A binder for this site, on a phenylacetic acid degradation-related protein from Spirochaeta thermophila, faces mixed chemistry: hydrophobic side chains lie among arginines, glutamates and histidines. How can a small helical protein cover the nonpolar parts while satisfying their polar neighbors? All structures and binding changes here are computed predictions, not measurements.

Target sequence: MGDRIRNPYVGIEGYRCFGCAPHNPVGLRMSFEVEGEEVVCRWEPREELQGYYRVLHGGIQATLLDEAGSWVVFALVGTSGTTQELQVSYERPVYVDRGALTVRARLSHMEGHLAHVEGVIEDGEGRVCARGRMVYFTVPEHIARRRFFYPGREAFLEGATGDR

Starting binder, 90 residues: MTLMERIDRLEDAIADLIIEIGQNERTMSPAERERKLARLDRLIRRFARAYRRLPRRERREAEATGGLAEALIEVATEYFGLPVKDLLRN

Every binder residue discussed is numbered 80 or below, and every target residue above 80. Initially, binder helix 1 runs from the target's Arg146 and Arg147 to its strand at Thr82 to Glu85, while helix 4 meets His113, Phe137 and the stretch from Pro140 to Arg146. Each step modifies the current lead, the best design so far.

## Step 1: Position 47

When F47L is modeled, the complex is stabilized, and the variant becomes the current lead. Neither side chain at this helix 2 position steadily touches the target. Binder Tyr79 gains a hydrogen bond to the backbone of target Thr138, so the effect may be indirect, perhaps through helix packing.

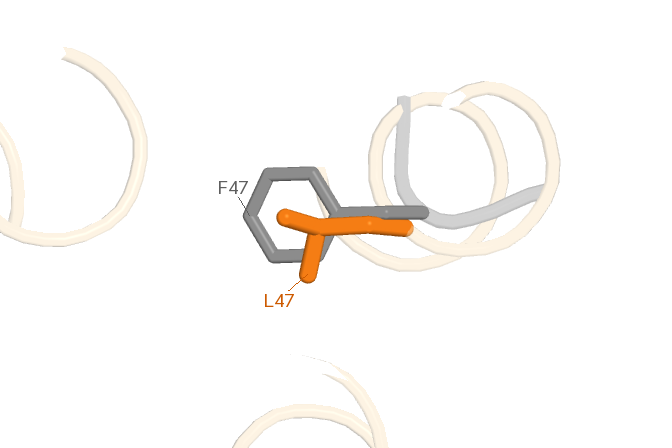
F47L, with no target residue close enough to draw; close-ups show old side chains in gray, new ones in orange and target residues in blue. Here and below, any dashes link polar atoms that lie close in one sampled model; some don't hold up in repeat predictions, and the text doesn't count them.

## Step 2: Position 22

Here G22W is examined. Predicted binding is greatly diminished. Gly22, in helix 1, hydrogen-bonds through its backbone to target Gln84, whereas the tryptophan variant cannot be placed reliably. Such a close approach probably leaves no room for an indole ring.

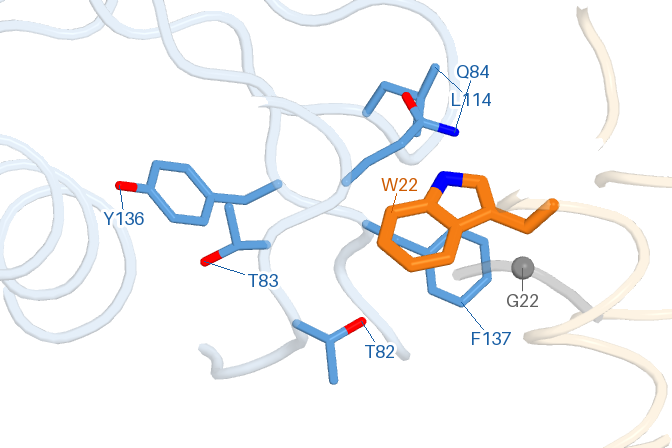
G22W with target Thr82, Thr83, Gln84 and Phe137.

## Step 3: Position 72

For this binder, L72N is predicted to hinder binding severely. Leu72 in helix 4 rests against target Ile143, but asparagine only grazes it and His142. Binder Leu68 and Gly66 also lose contacts with His142, and Glu25 with Gln84. An amide seems a poor partner for this hydrocarbon surface.

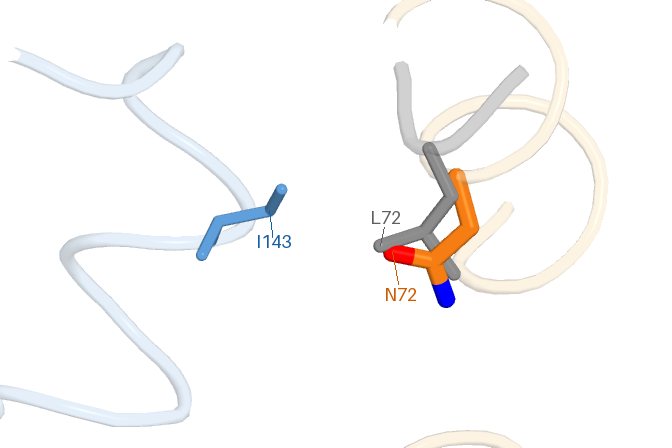
L72N with target Ile143.

## Step 4: Positions 23, 25 and 26

In the Q23M/E25Q/R26K variant, the modeled interaction is much weakened. Methionine at the end of helix 1 settles against target Thr82, which Gln23 only brushes. In the following loop, both substitutions give up hydrogen bonds to Gln84, although lysine keeps arginine's salt bridge to Glu85. Those lost bonds may matter, but no substitution is isolated.

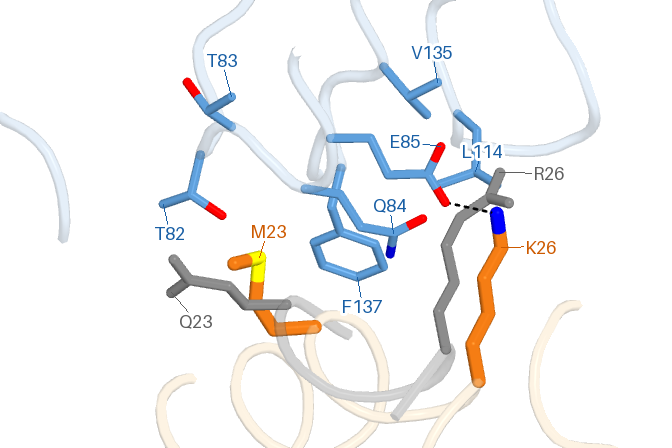
R26K and Q23M with target Thr82, Gln84 and Glu85.

## Step 5: Positions 12, 79 and 80

If D12S/Y79M/F80L is tested, it should come out far behind the current lead. No dependable binding arrangement emerges. The substitutions remove Asp12's charge, which pairs with target Arg146, Tyr79's ring against His113 and Phe137, and Phe80's ring at the edge of Phe137. Their separate costs are unknown.

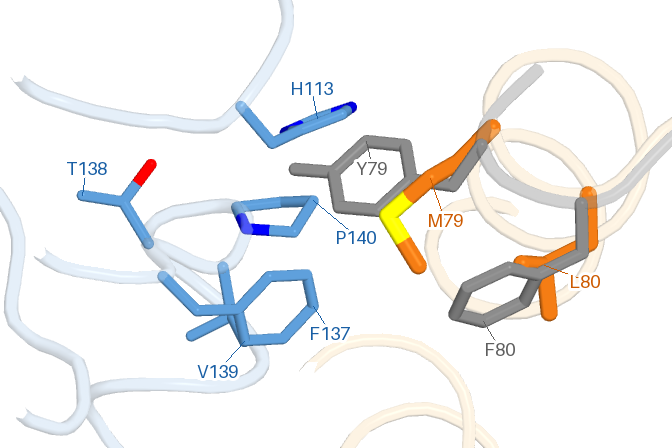
Y79M and F80L with target His113, Phe137 and Thr138.

## Step 6: Positions 15, 68 and 71

When A15Q/L68N/A71E is modeled, the complex is strongly destabilized. Gln15 adds target Ile143 to alanine's contact with Arg147. Asn68 hydrogen-bonds to His142 but abandons leucine's contacts with Ile143 and Arg146, and Glu71 shifts from Ile143 toward Pro140. Together they plausibly make the surroundings of Ile143 too polar.

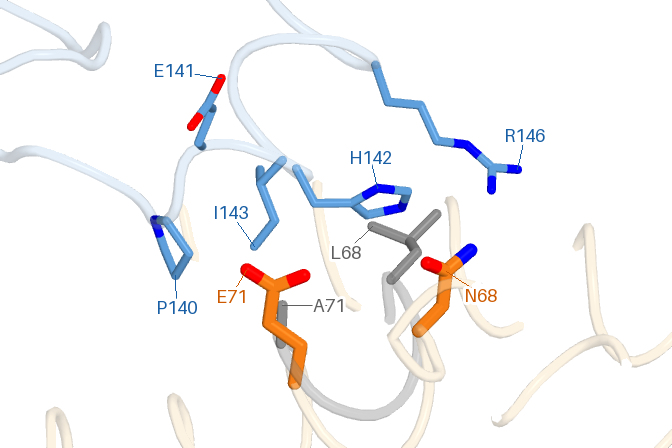
L68N and A71E with target Pro140, His142, Ile143 and Arg146.

## Step 7: Position 68

Here L68Q is examined alone. It sharply diminishes predicted binding. Leucine in helix 4 spans target His142, Ile143 and Arg146, while glutamine retains only His142. The Glu11 salt bridge to Arg146 and the Gly66 hydrogen bond to His142 disappear too. As with asparagine, an amide apparently cannot replace leucine's nonpolar packing.

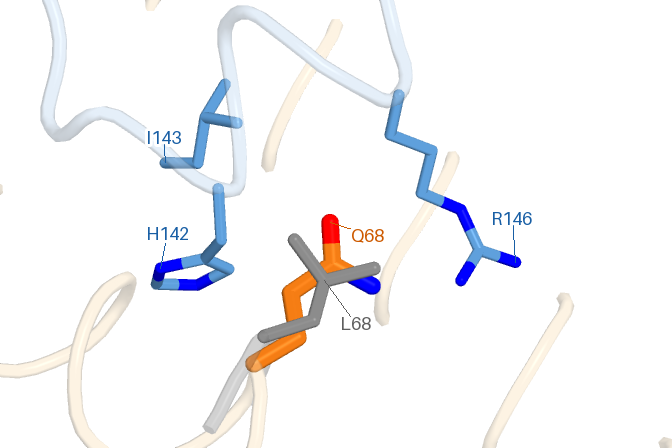
L68Q with target His142, Ile143 and Arg146.

## Step 8: Positions 19, 23 and 79

For this binder, I19V/Q23D/Y79K is expected to hinder binding greatly. The model cannot settle on a complex. Valine shortens the side chain touching target Arg147 and Phe148, aspartate brings charge near Thr82, and lysine replaces the ring against Phe137. Any of these could contribute.

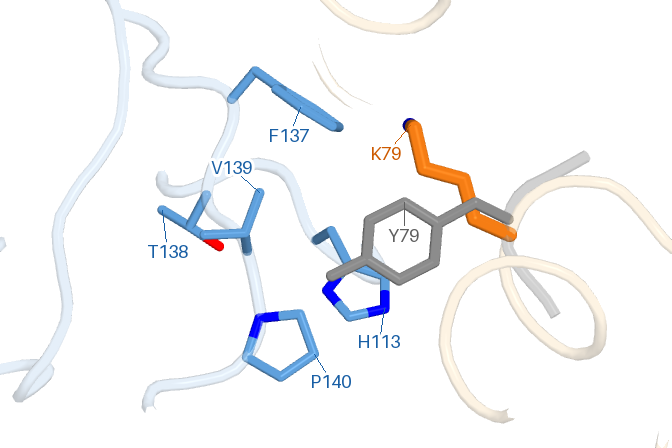
Y79K with target His113, Phe137 and Thr138.

## Step 9: Positions 19, 24 and 70

In the I19F/N24A/E70R variant, the predicted interaction is strengthened, making it the current lead. Ile19 in helix 1 touches target Arg147 and Phe148; phenylalanine reaches across Thr82, Phe137, Val139, Ile143 and Phe148. The gain comes despite Glu11 and Asp12 losing their salt bridges to Arg146. Positions 24 and 70 have no lasting target contact before or after, so a better-filled hydrophobic patch is a plausible explanation, though I19F is not tested alone.

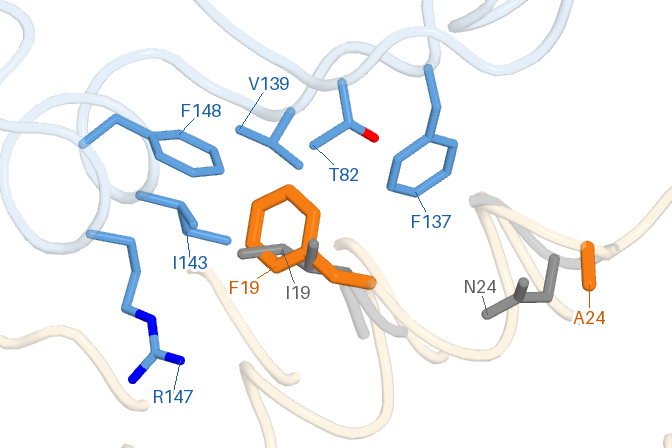
I19F and N24A with target Thr82, Phe137, Val139, Ile143 and Phe148.

## Step 10: Position 71

If A71W is tested, it should fall well behind the current lead. Ala71 in helix 4 sits against target Ile143, and with tryptophan the binder's placement becomes uncertain. The ring is probably too large for the gap.

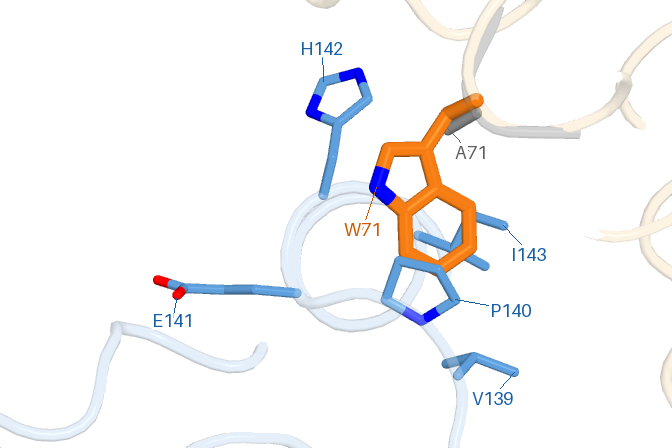
A71W laid onto the earlier design's pose, with target Pro140, His142 and Ile143.

## Step 11: Position 15

When A15I is modeled, the complex is stabilized, and this becomes the current lead. Alanine in helix 1 touches only target Arg147; isoleucine also reaches Ile143 and Arg146. Glu11 and Asp12 regain their salt bridges to Arg146 and Asp8's backbone hydrogen-bonds to it, though Asp12 loses a bridge to Arg147. Arginine has a hydrocarbon stem, and packing against it may position the charged tip for pairing.

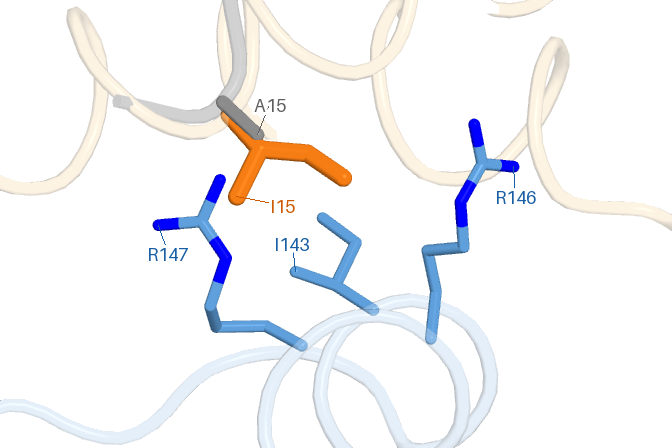
A15I with target Ile143, Arg146 and Arg147.

## Step 12: Position 15

Here I15V is examined. Predicted binding is diminished. Valine keeps target Ile143 and Arg147 but no longer reaches Arg146, and a new contact between Phe19 and target Gly81 does not compensate. Isoleucine's extra carbon appears to supply useful reach.

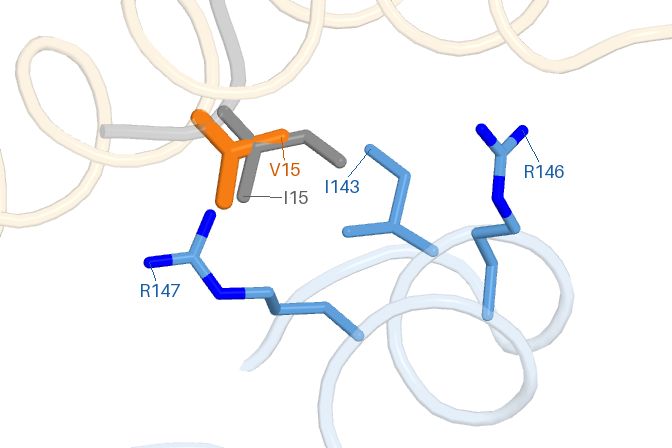
I15V with target Ile143, Arg146 and Arg147.

## Step 13: Position 67

For this binder, G67T is predicted to be roughly binding-neutral, so glycine stays. Both residues, in the loop before helix 4, merely skim target His142. Binder Arg26 gains a hydrogen bond to Gln84 without evident benefit. This peripheral position seems to have room for a small side chain.

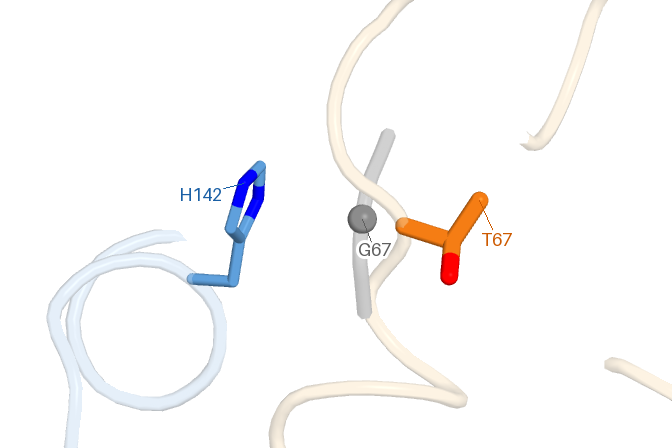
G67T with target His142.

## Step 14: Position 79

In the Y79N variant, the computed interaction is greatly weakened. Tyrosine in helix 4 lies against target His113 and Phe137 and hydrogen-bonds to the Thr138 backbone. Asparagine touches and hydrogen-bonds to His113 but loses the other partners, while Arg26 again bonds to Gln84. Tyrosine's aromatic surface and reach probably both count, consistent with the methionine and lysine variants.

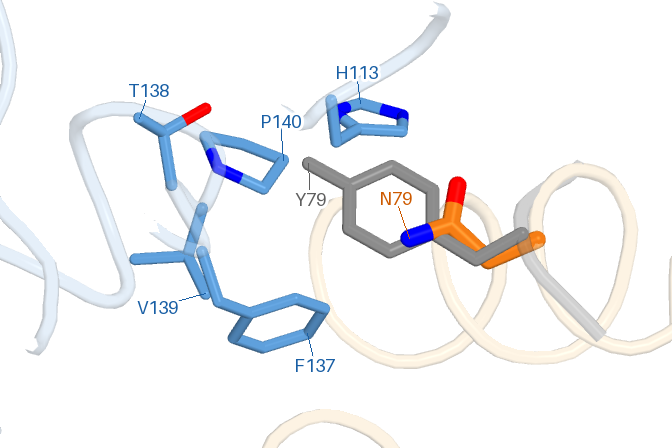
Y79N with target His113, Phe137 and Thr138.

## Step 15: Position 71

If A71S is tested, it should come out about level with the current lead, which keeps alanine. Both side chains fit against target Pro140 and Ile143. New links from Asp8 to Arg146 and Arg26 to Gln84 bring no clear gain. Set beside tryptophan, serine suggests that smallness matters more here than strict hydrophobicity.

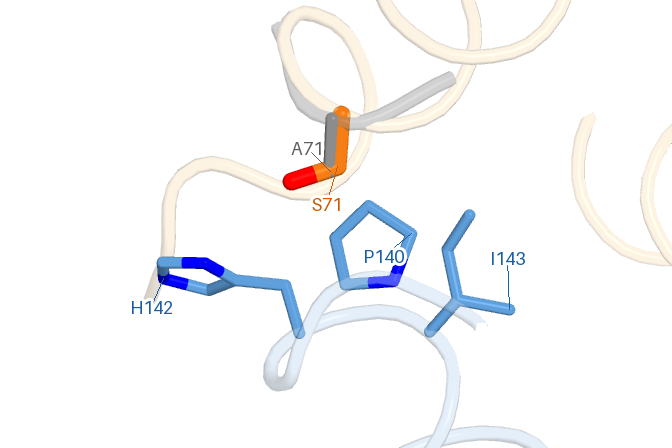
A71S with target Pro140, His142 and Ile143.

## Step 16: Positions 16, 22 and 71

When D16M/G22N/A71Q is modeled, the complex is heavily destabilized. Methionine forfeits Asp16's salt bridge to target Arg147. Asn22 touches Phe137 in place of glycine's backbone bond to Gln84. Gln71 keeps alanine's partners and adds packing and a hydrogen bond at His142. Lost charge pairing or crowding could be responsible; extra contacts alone do not ensure a better design.

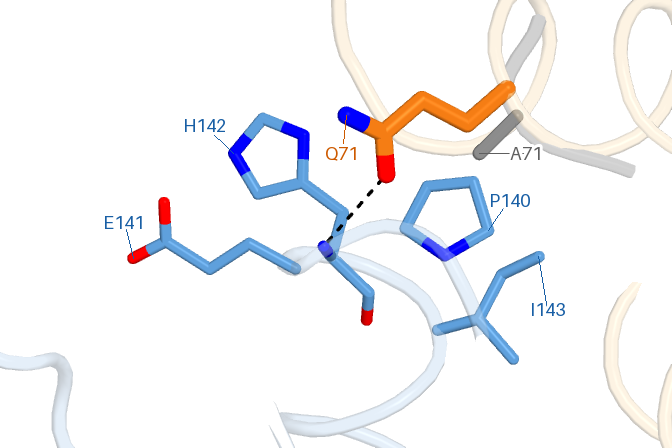
A71Q with target Pro140, His142 and Ile143.

## Step 17: Position 8

Here D8N is examined. Predicted binding is essentially unaffected, and aspartate is retained. Both residues, early in helix 1, hydrogen-bond to target Arg146 through their backbone, which likely makes the charge dispensable. Ala71 loses contact with Pro140 at no apparent cost.

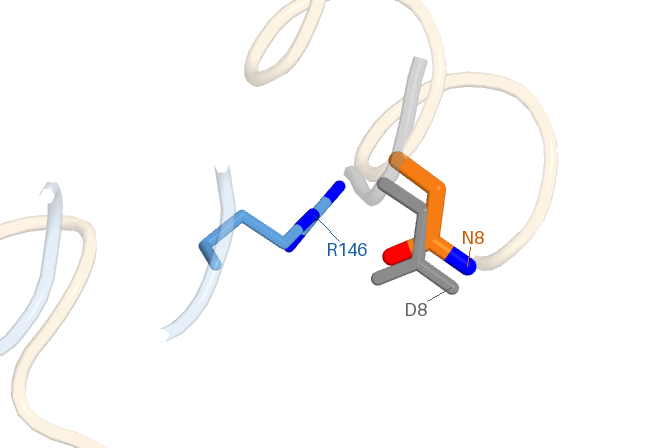
D8N with target Arg146.

## What the target wants

The best design comes from step 11 and carries A15I/I19F/N24A/F47L/E70R. Its interface is modeled with confidence, and its predicted binding is far better than at the start.

Final binder: MTLMERIDRLEDAIIDLIFEIGQAERTMSPAERERKLARLDRLIRRLARAYRRLPRRERREAEATGGLARALIEVATEYFGLPVKDLLRN

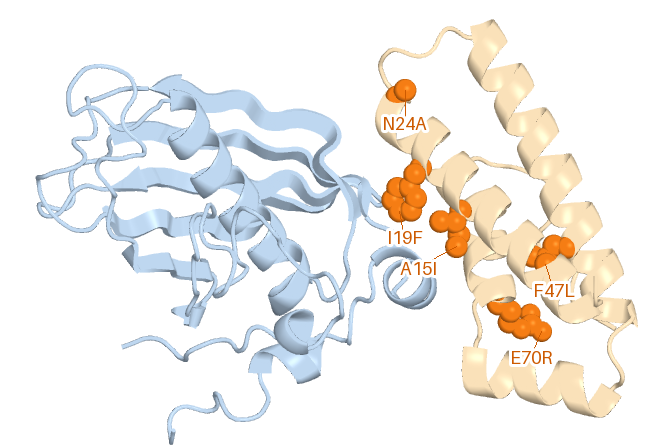
The final complex, with the target in pale blue, the binder in pale orange and side chains that differ from the start as orange spheres.

The predictions favor a hydrophobic center around target Ile143 and Phe137. On the binder, this means isoleucine over valine or alanine at 15, leucines at 68 and 72, and tyrosine at 79 for both packing and hydrogen bonding. Phenylalanine at 19 is also favored, although its evidence comes from a combined substitution. Close approaches suit small residues: glycine at 22, and alanine or serine at 71.

Around this center, the favored design pairs binder Glu11, Asp12 and Asp16 with target Arg146 and Arg147, binder Arg26 with Glu85 and Glu111, and binder Gln23 with Thr82 and Thr83. These polar side chains are never varied singly, so their individual worth is less certain. Positions 8 and 67 tolerate the modest changes tried. The predictions argue most clearly against polar amides at 68, 72 or 79, and against bulky rings at 22 or 71.